# A nanobody against a DUF5666 protein, side chain by side chain

Our starting design is a nanobody that lays its CDR2 and CDR3 loops across the strands of a DUF5666 domain-containing protein from Polyangiaceae. CDR1 reaches a loop late in the target's chain, while the framework rests along an earlier one. All structures here are modeled, so read every effect on binding as a prediction, not a measurement.

Target sequence: MKRRGVLKVGAALAVSPLSFSGEARACDGHGNWETLPPEKAPEKAAVCERLVARIGRNHGHAFTIVAADVLAGVDKTYDLTGTSGHPHTVTVTAADFKRIGAGQIVRLASSREGGHIHRLFLECAPAVDPPERVNACEIEVAGKDEHEFVIPDAHVKAKVERTYDIQGLAGHVHSVTITAADFEDLLRGKQVKLPSSRGTDGHNHLVFIRYPRKG

Starting nanobody: QVQLVESGGGSVQPGESLRLSCQASGRGADRLSTAWYRQAPGKQRELVARISINGFRFYGDSAWGRFTISRDNTRNTVYLQMTSLNVEDTAVYYCNGIPFEEPDPDDADDYWGRGTQVTVSS

Backbone model:
């Protein structure tokens, strides 16, 4: 059925940086993998319930693809302005929607504005993100770069030192290490303030992390 | 740079099962949209299954009802569990990975493994 959900597209919201920091369970025992294959193959083809986009070099651009747009499957132009303060548009063609329905990732370019474009990657996502993809923490990376990362709830509760790649959509790499003591502070409701690693140009970022009680 | 290594291929009889593995290594290996493709002799490469970065699973017509894709994030490994294999499933199976990070405009966007042979014959 093709009436599901509003597709949300926005790098800060819909394309949260997908910094995977492995699950904490890798070393705790034999053979119990959270992502083990289902026992039985699915009986029906998956329906694209939610379309998400990554917007390259994003600084507040966002747009929404609603389920009706995917079902209609005709050319549509979207405004990407969001909170960025300047416009871009992107056109998703009927052929693009058809490729999405066939499980393909669609790559697009925004209109050229102010001498630049943004690359977009459109893909299907499940209606609800799996727990390992859900950020349990409120994270702020200081600066104007688009650094982002995810701290799953299981990581906070495991309290095992981890290093996270925080690159997100930024053009350069940083990491941040969260120690067992830092996780203990988070669980006690304290904000944790950490420096990132230095980038190739020698700068770093302050990273502020808080674990809300419901998250 | 990501490297993808497939394993688990082999020769089986119709009706049997195989599990293919694709292990990713290198920077960004934990942030891939990963797919299995196959190419039979004389045919074009076709999509078998995909697991998106967000966990959405898609199955091509040749796979749904029989194949299952899954991912072990702790090992950066994607699996294709194939059941009820038949002769038409004979092909080289390739792992494809599309990174989440914005690539350099001049670089290739995808990573490919070298493939693993699956042969179904009586």
């Amino acid at each position: 059925m093709k009436r599901r959900g509003v597709l949300k597209v926005g790098a800060a919201l819909a394309v949260s940086p997908l910094s995977f920091s492995g699950e904490a369970r890798a070393c705790d025992g034999h053979g119990n993998w959270e992502t083990l294959p289902p026992e039985k193959a699915p009986e029906k083809a998956a329906v694209c319930e939610r379309l998400v986009a990554r917007i390259g070099r994003n600084h507040g651009h966002a747009f929404t693809i609603v389920a009706a747009d995917v079902l209609a499957g005709v050319d549509k132009t979207y405004d990407l302005t969001g909170t960025s303060g300047h416009p871009h548009t992107v056109t998703v063609t009927a052929a693009d929607f058809k490729r999405i329905g066939a499980g393909q990732i669609v790559r697009l370019a925004s209109s050229r504005e102010g001498g630049h474009i943004h690359r977009l990657f459109l893909e299907c996502a499940p209606a609800v993100d799996p727990p390992e993809r859900v950020n349990a923490c409120e994270i702020e990376v200081a600066g104007k770069d688009e650094h982002e990362f995810v701290i799953p709830d299981a990581h906070v509760k495991a309290k095992v030192e981890r290093t996270y790649d925080i690159q997100g959509l930024a053009g350069h790499v940083h990491s941040v290490t969260i120690t067992a003591a830092d996780f203990e502070d988070l669980l006690r409701g304290k904000q944790v303030k950490l420096p990132s690693s230095r980038g190739t140009d020698g700068h770093n970022h302050l990273v502020f992390i808080r674990y809300p009680r419901k998250g | 740079q990501v490297q993808l290594v497939e394993s688990g291929g082999g020769s089986v009889q119709p009706g049997e099962s195989l599990r293919l593995s694709c292990q990713a290594s290198g920077r960004g290996a934990d942030r891939l949209s990963t797919a299995w493709y196959r190419q039979a002799p004389g045919k074009q490469r076709e999509l078998v299954a995909r697991i998106s970065i967000n966990g959405f699973r898609f199955y091509g017509d040749s796979a749904w009802g029989r194949f299952t894709i899954s991912r072990d994030n702790t090992r950066n490994t994607v699996y294709l569990q194939m059941t009820s294999l038949n002769v038409e499933d004979t092909a080289v199976y390739y792992c494809n990975g599309i990174p989440f990070e914005e690539p350099d405009p001049d670089d290739a966007d995808d990573y490919w493994g070298r493939g693993t042979q699956v042969t179904v014959s009586s």

Numbering is sequential along each chain, and mutations are always in the nanobody. Each variant is built from, and compared with, the best design so far: the baseline.

## The loops facing the target's charged residues

We begin with arginine 31 to glutamate, glutamate 102 to tyrosine and proline 105 to isoleucine, a combination predicted to be deleterious. In the baseline, Arg31 forms a salt bridge with target Asp165, and the Pro105 backbone hydrogen-bonds to target Arg119. Glutamate cannot keep that bridge, but the variant has no reliable placement, so the cause stays open.

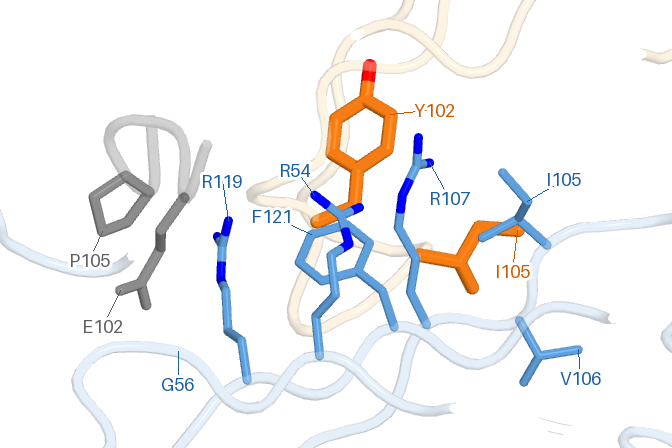
Glutamate 102 to tyrosine and proline 105 to isoleucine are overlaid on the baseline pose near target Arg107 and Arg119, with old side chains gray, new ones orange and target residues blue. These views use one predicted model apiece and draw its polar contacts as dashes; the text goes by what most predictions agree on, which may be fewer bonds.

Combining isoleucine 53 to leucine and phenylalanine 58 to methionine with glutamate 102 to tyrosine and proline 105 to isoleucine gives a far poorer predicted binder. The baseline's Phe58 lies against target Ala102 and Gly103. A flat ring may cover these small residues better than a flexible chain, though the new contacts are uncertain.

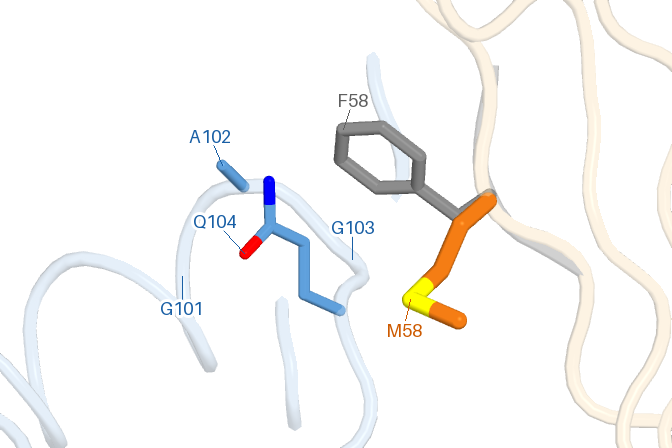
Phenylalanine 58 to methionine, overlaid on the baseline pose beside target Ala102 and Gly103.

Next come arginine 31 to glutamate, asparagine 54 to tyrosine and glutamate 102 to aspartate, and the variant is a poorer predicted binder. Asn54 originally sits against target Ala125. Tyrosine may be too bulky there, but no dependable pose confirms it.

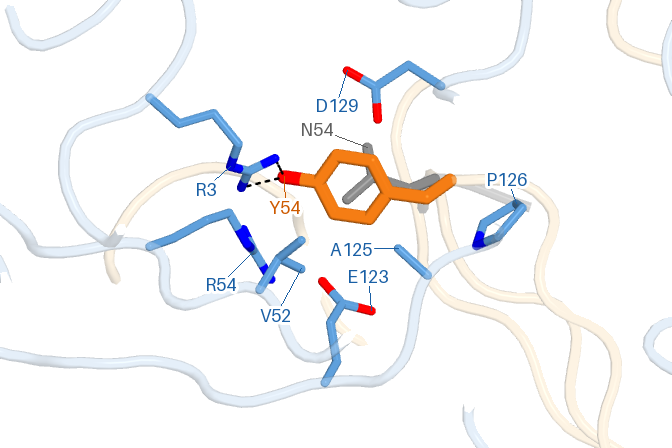
Asparagine 54 to tyrosine, with target Ala125, Pro126 and Asp129.

Aspartate 30 to isoleucine, serine 33 to proline, tyrosine 59 to glutamate and glutamate 102 to glutamine are together predicted to be deleterious. Of the original residues, only Tyr59 makes a substantial contact, against target Pro42. Losing that ring could matter, as could proline's backbone constraint; the uncertain model cannot separate them.

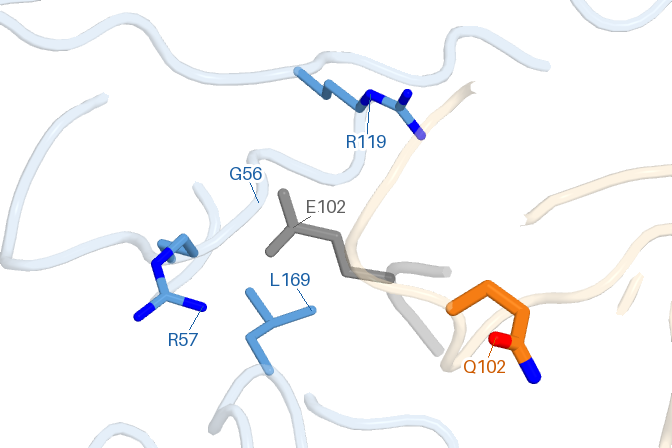
Glutamate 102 to glutamine, placed on the baseline pose near target Arg57 and Arg119.

With isoleucine 53 to alanine, phenylalanine 100 to proline and aspartate 109 to glutamate, we get a much poorer predicted binder. In the baseline, Phe100 leans on target Arg54 and hydrogen-bonds to it through the backbone, while Asp109 pairs with target Arg107. The new arrangement is unresolved, but proline removes an aromatic surface and may reshape CDR3.

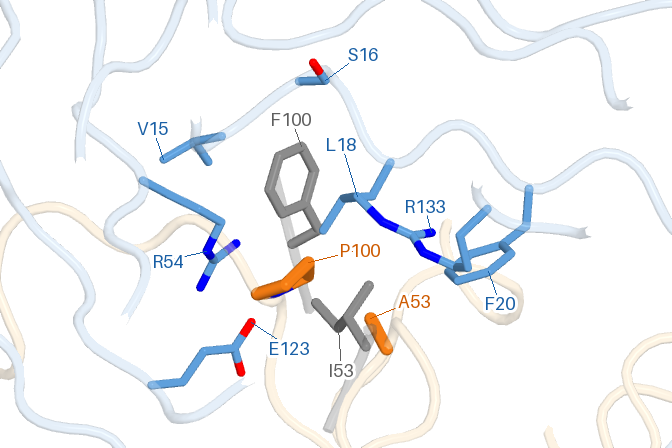
Phenylalanine 100 to proline and isoleucine 53 to alanine, overlaid on the baseline pose near target Arg54 and Arg133.

## Across the target's strands

Now take arginine 50 to histidine, serine 52 to aspartate, arginine 57 to tyrosine and proline 105 to alanine. The set is predicted to be strongly deleterious. The nanobody's Arg50 and Ser52 normally hydrogen-bond to the target backbone at Gly103 and Cys124, respectively. Histidine has less reach and aspartate lacks serine's donor hydroxyl, so both bonds may suffer, although the pose is unclear.

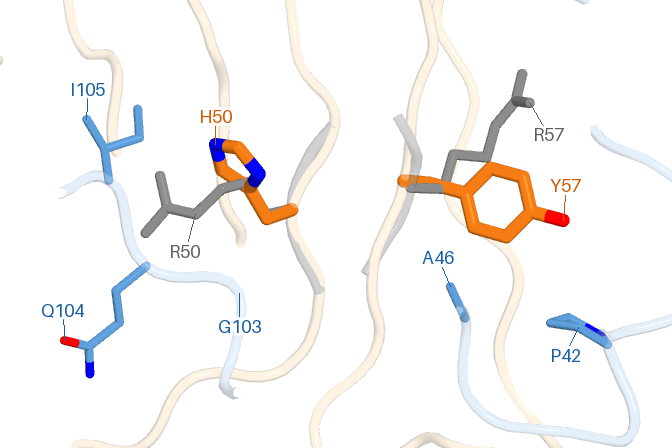
Arginine 57 to tyrosine and arginine 50 to histidine, placed on the baseline pose near target Ala46 and Gly103.

A variant carrying arginine 31 to lysine, glycine 55 to leucine, phenylalanine 100 to tyrosine and proline 103 to valine is a poorer predicted binder. It keeps a positive charge where Arg31 meets target Asp165, and a ring where Phe100 meets target Arg54. The other two positions only graze the target, and without a trustworthy new pose, contacts do not explain the result.

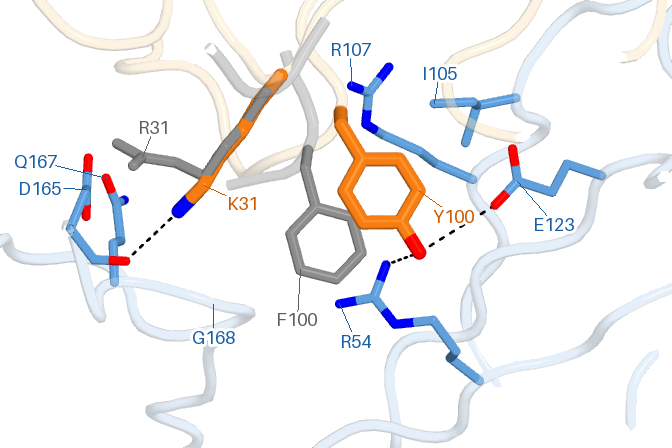
Phenylalanine 100 to tyrosine and arginine 31 to lysine, with target Arg54 and Asp165.

Serine 52 to isoleucine, asparagine 54 to leucine, isoleucine 98 to valine and aspartate 109 to tyrosine are predicted to be highly deleterious as a group. No convincing placement emerges. The replacements cannot reproduce Ser52's hydrogen bond to target Cys124 or Asp109's salt bridge with target Arg107, which plausibly contributes.

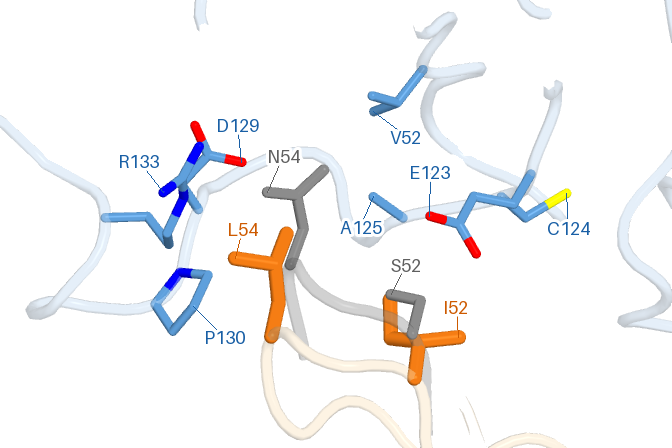
Asparagine 54 to leucine and serine 52 to isoleucine, with target Glu123, Cys124 and Ala125.

Arginine 31 to glutamate, proline 99 to serine, glutamate 101 to tyrosine and glutamate 102 to aspartate are together predicted to be beneficial. Position 31 trades its salt bridge with target Asp165 for bridges with target Arg54 and Arg133. Where Glu101 sits near the like charge of target Asp165, Tyr101 rests on target Gln167 and hydrogen-bonds to it. Ser99 merely brushes target Phe121, and Asp102 has no steady partner.

Better charge matching is a reasonable inference, but Glu31 and Asp102 also appear in poorer variants, so neither guarantees a gain. All four mutations enter the baseline.

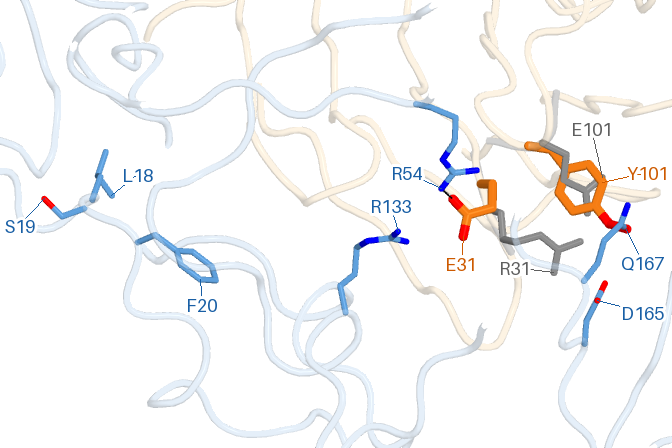
Glutamate 101 to tyrosine and arginine 31 to glutamate, with target Arg54, Arg133, Asp165 and Gln167.

## CDR2 and the neighboring loops

From here, serine 52 to histidine, serine 99 to phenylalanine and proline 105 to tryptophan yield a far poorer predicted binder. The baseline's Ser52 fits against target Glu123 while bonding to target Cys124, and Pro105 touches target Arg119. Three large rings may crowd the interface, though their placement is unknown.

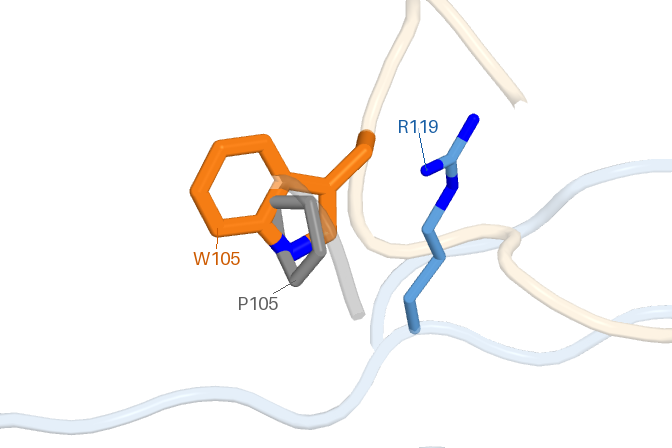
Proline 105 to tryptophan, overlaid on the baseline pose beside target Arg119.

Changing asparagine 54 to isoleucine, phenylalanine 58 to serine, serine 99 to aspartate and aspartate 109 to isoleucine is predicted to be strongly deleterious. In this baseline, Asn54 hydrogen-bonds to target Asp129, and Asp109 bridges target Arg107 and Arg119. Isoleucine can do neither job, and serine cannot replace the Phe58 ring. Lacking a reliable pose, we can only suspect these losses.

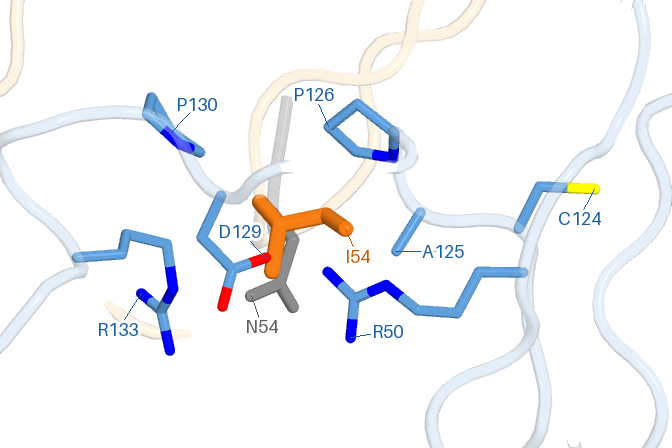
Asparagine 54 to isoleucine, placed on the baseline pose near target Asp129 and Arg133.

Consider serine 33 to arginine, phenylalanine 56 to arginine, phenylalanine 100 to aspartate and aspartate 109 to glutamate. This is a much poorer predicted binder, with no settled placement. The baseline's Phe56 covers a largely nonpolar target patch, Ala46 to Cys48 and Cys124 to Pro126, while Phe100 contacts target Arg54, Ile105 and Phe121. Putting charges against such nonpolar surfaces is probably costly.

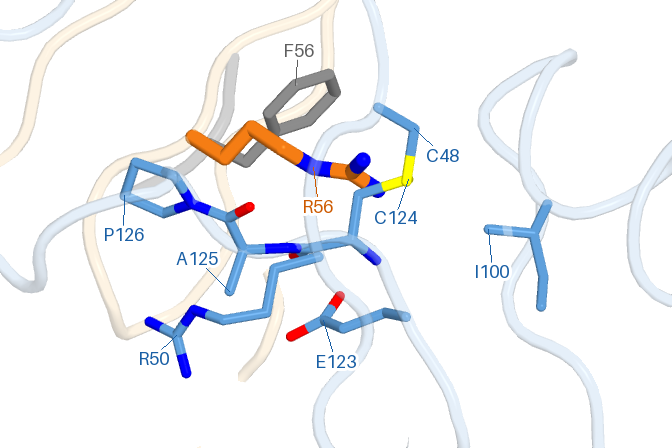
Phenylalanine 56 to arginine, overlaid on the baseline pose near target Cys48, Cys124 and Pro126.

Serine 52 to lysine, isoleucine 53 to arginine, phenylalanine 56 to leucine and proline 103 to phenylalanine make a far poorer predicted binder. The baseline's Ile53 backbone bonds to target Glu123 and Arg133. Long cations at positions 52 and 53 might disturb that close approach, and leucine offers less surface than Phe56, but the new geometry is undetermined.

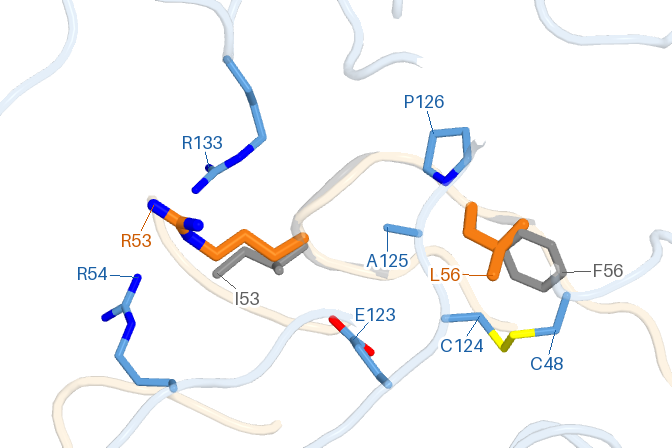
Phenylalanine 56 to leucine and isoleucine 53 to arginine, placed on the baseline pose near target Cys124 and Arg133.

## CDR3 and the surface around target Phe121

The combination of isoleucine 98 to phenylalanine, tyrosine 101 to arginine and proline 105 to serine is predicted to be beneficial. Phe98 keeps isoleucine's contacts with target Ile105 and Phe121 and adds target Arg107. Arg101 gives up tyrosine's hydrogen bond to target Gln167 but still lies against it. It also bonds to the target backbone at Gly168 and Ala170, and through its own backbone to target Arg54.

Ser105 loses proline's contact with target Arg119, while Asp102, Pro103 and Asp104 gain contacts with target Leu169, Leu120 and Gly56, respectively. Arginine's reach and multiple donors may help CDR3 settle, though no mutation is tested alone. All three carry forward.

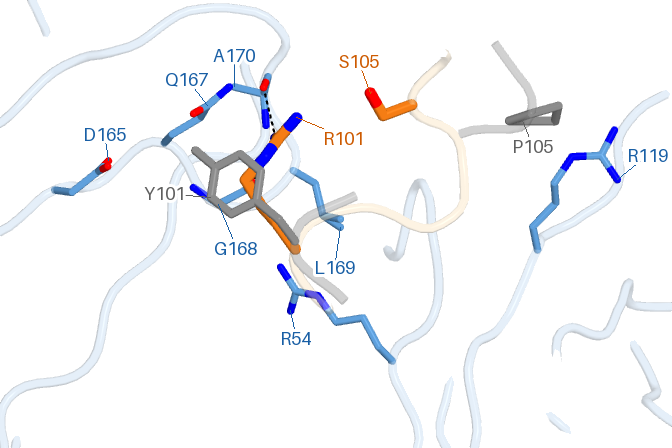
Tyrosine 101 to arginine and proline 105 to serine, with target Arg119, Gln167, Gly168 and Ala170.

Introducing isoleucine 53 to tyrosine, phenylalanine 58 to arginine and phenylalanine 98 to lysine is predicted to be severely deleterious. The baseline's Phe58 covers target Ala102 and Gly103, and Phe98 adjoins target Arg107. The pose is doubtful, but both rings are gone, and lysine may be repelled by that arginine.

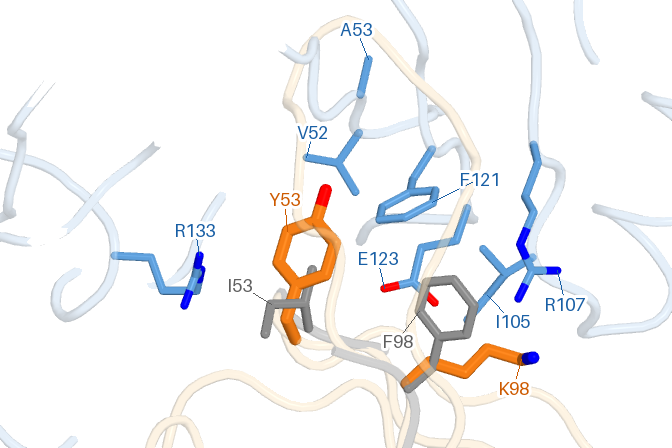
Isoleucine 53 to tyrosine and phenylalanine 98 to lysine, overlaid on the baseline pose near target Arg107, Phe121 and Arg133.

## The whole interface

The best design carries Glu31, Phe98, Ser99, Arg101, Asp102 and Ser105. It is a far better predicted binder than the start, with moderate confidence in its modeled interface.

Final nanobody: QVQLVESGGGSVQPGESLRLSCQASGRGADELSTAWYRQAPGKQRELVARISINGFRFYGDSAWGRFTISRDNTRNTVYLQMTSLNVEDTAVYYCNGFSFRDPDSDDADDYWGRGTQVTVSS

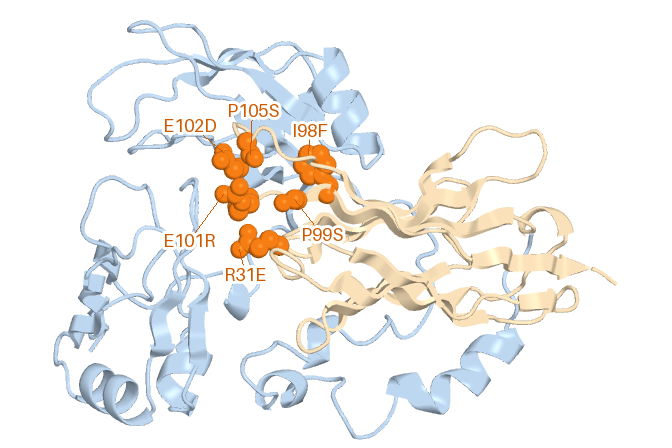
The final complex, with the target pale blue, the nanobody pale orange and side chains that differ from the start as orange spheres.

So what does this target want? The predictions favor aromatic rings at nanobody positions 56 and 58, covering small target residues, and at 98 and 100, around target Phe121. They favor compact polar residues at 52 and 54, bonding to target Cys124 and Asp129, and arginines at 50 and 101 that reach the target's backbone. Aspartates at 104, 109 and 110 complement target Arg57, Arg119 and Arg107. The case for nanobody Glu31 is weaker, since its salt bridges do not persist in the final model.

Because mutations always arrive in groups, these preferences remain inferences. Still, the predictions favor avoiding bulk at nanobody positions 52 and 54, charges in place of the phenylalanines, and the loss of the acidic side chain at 109.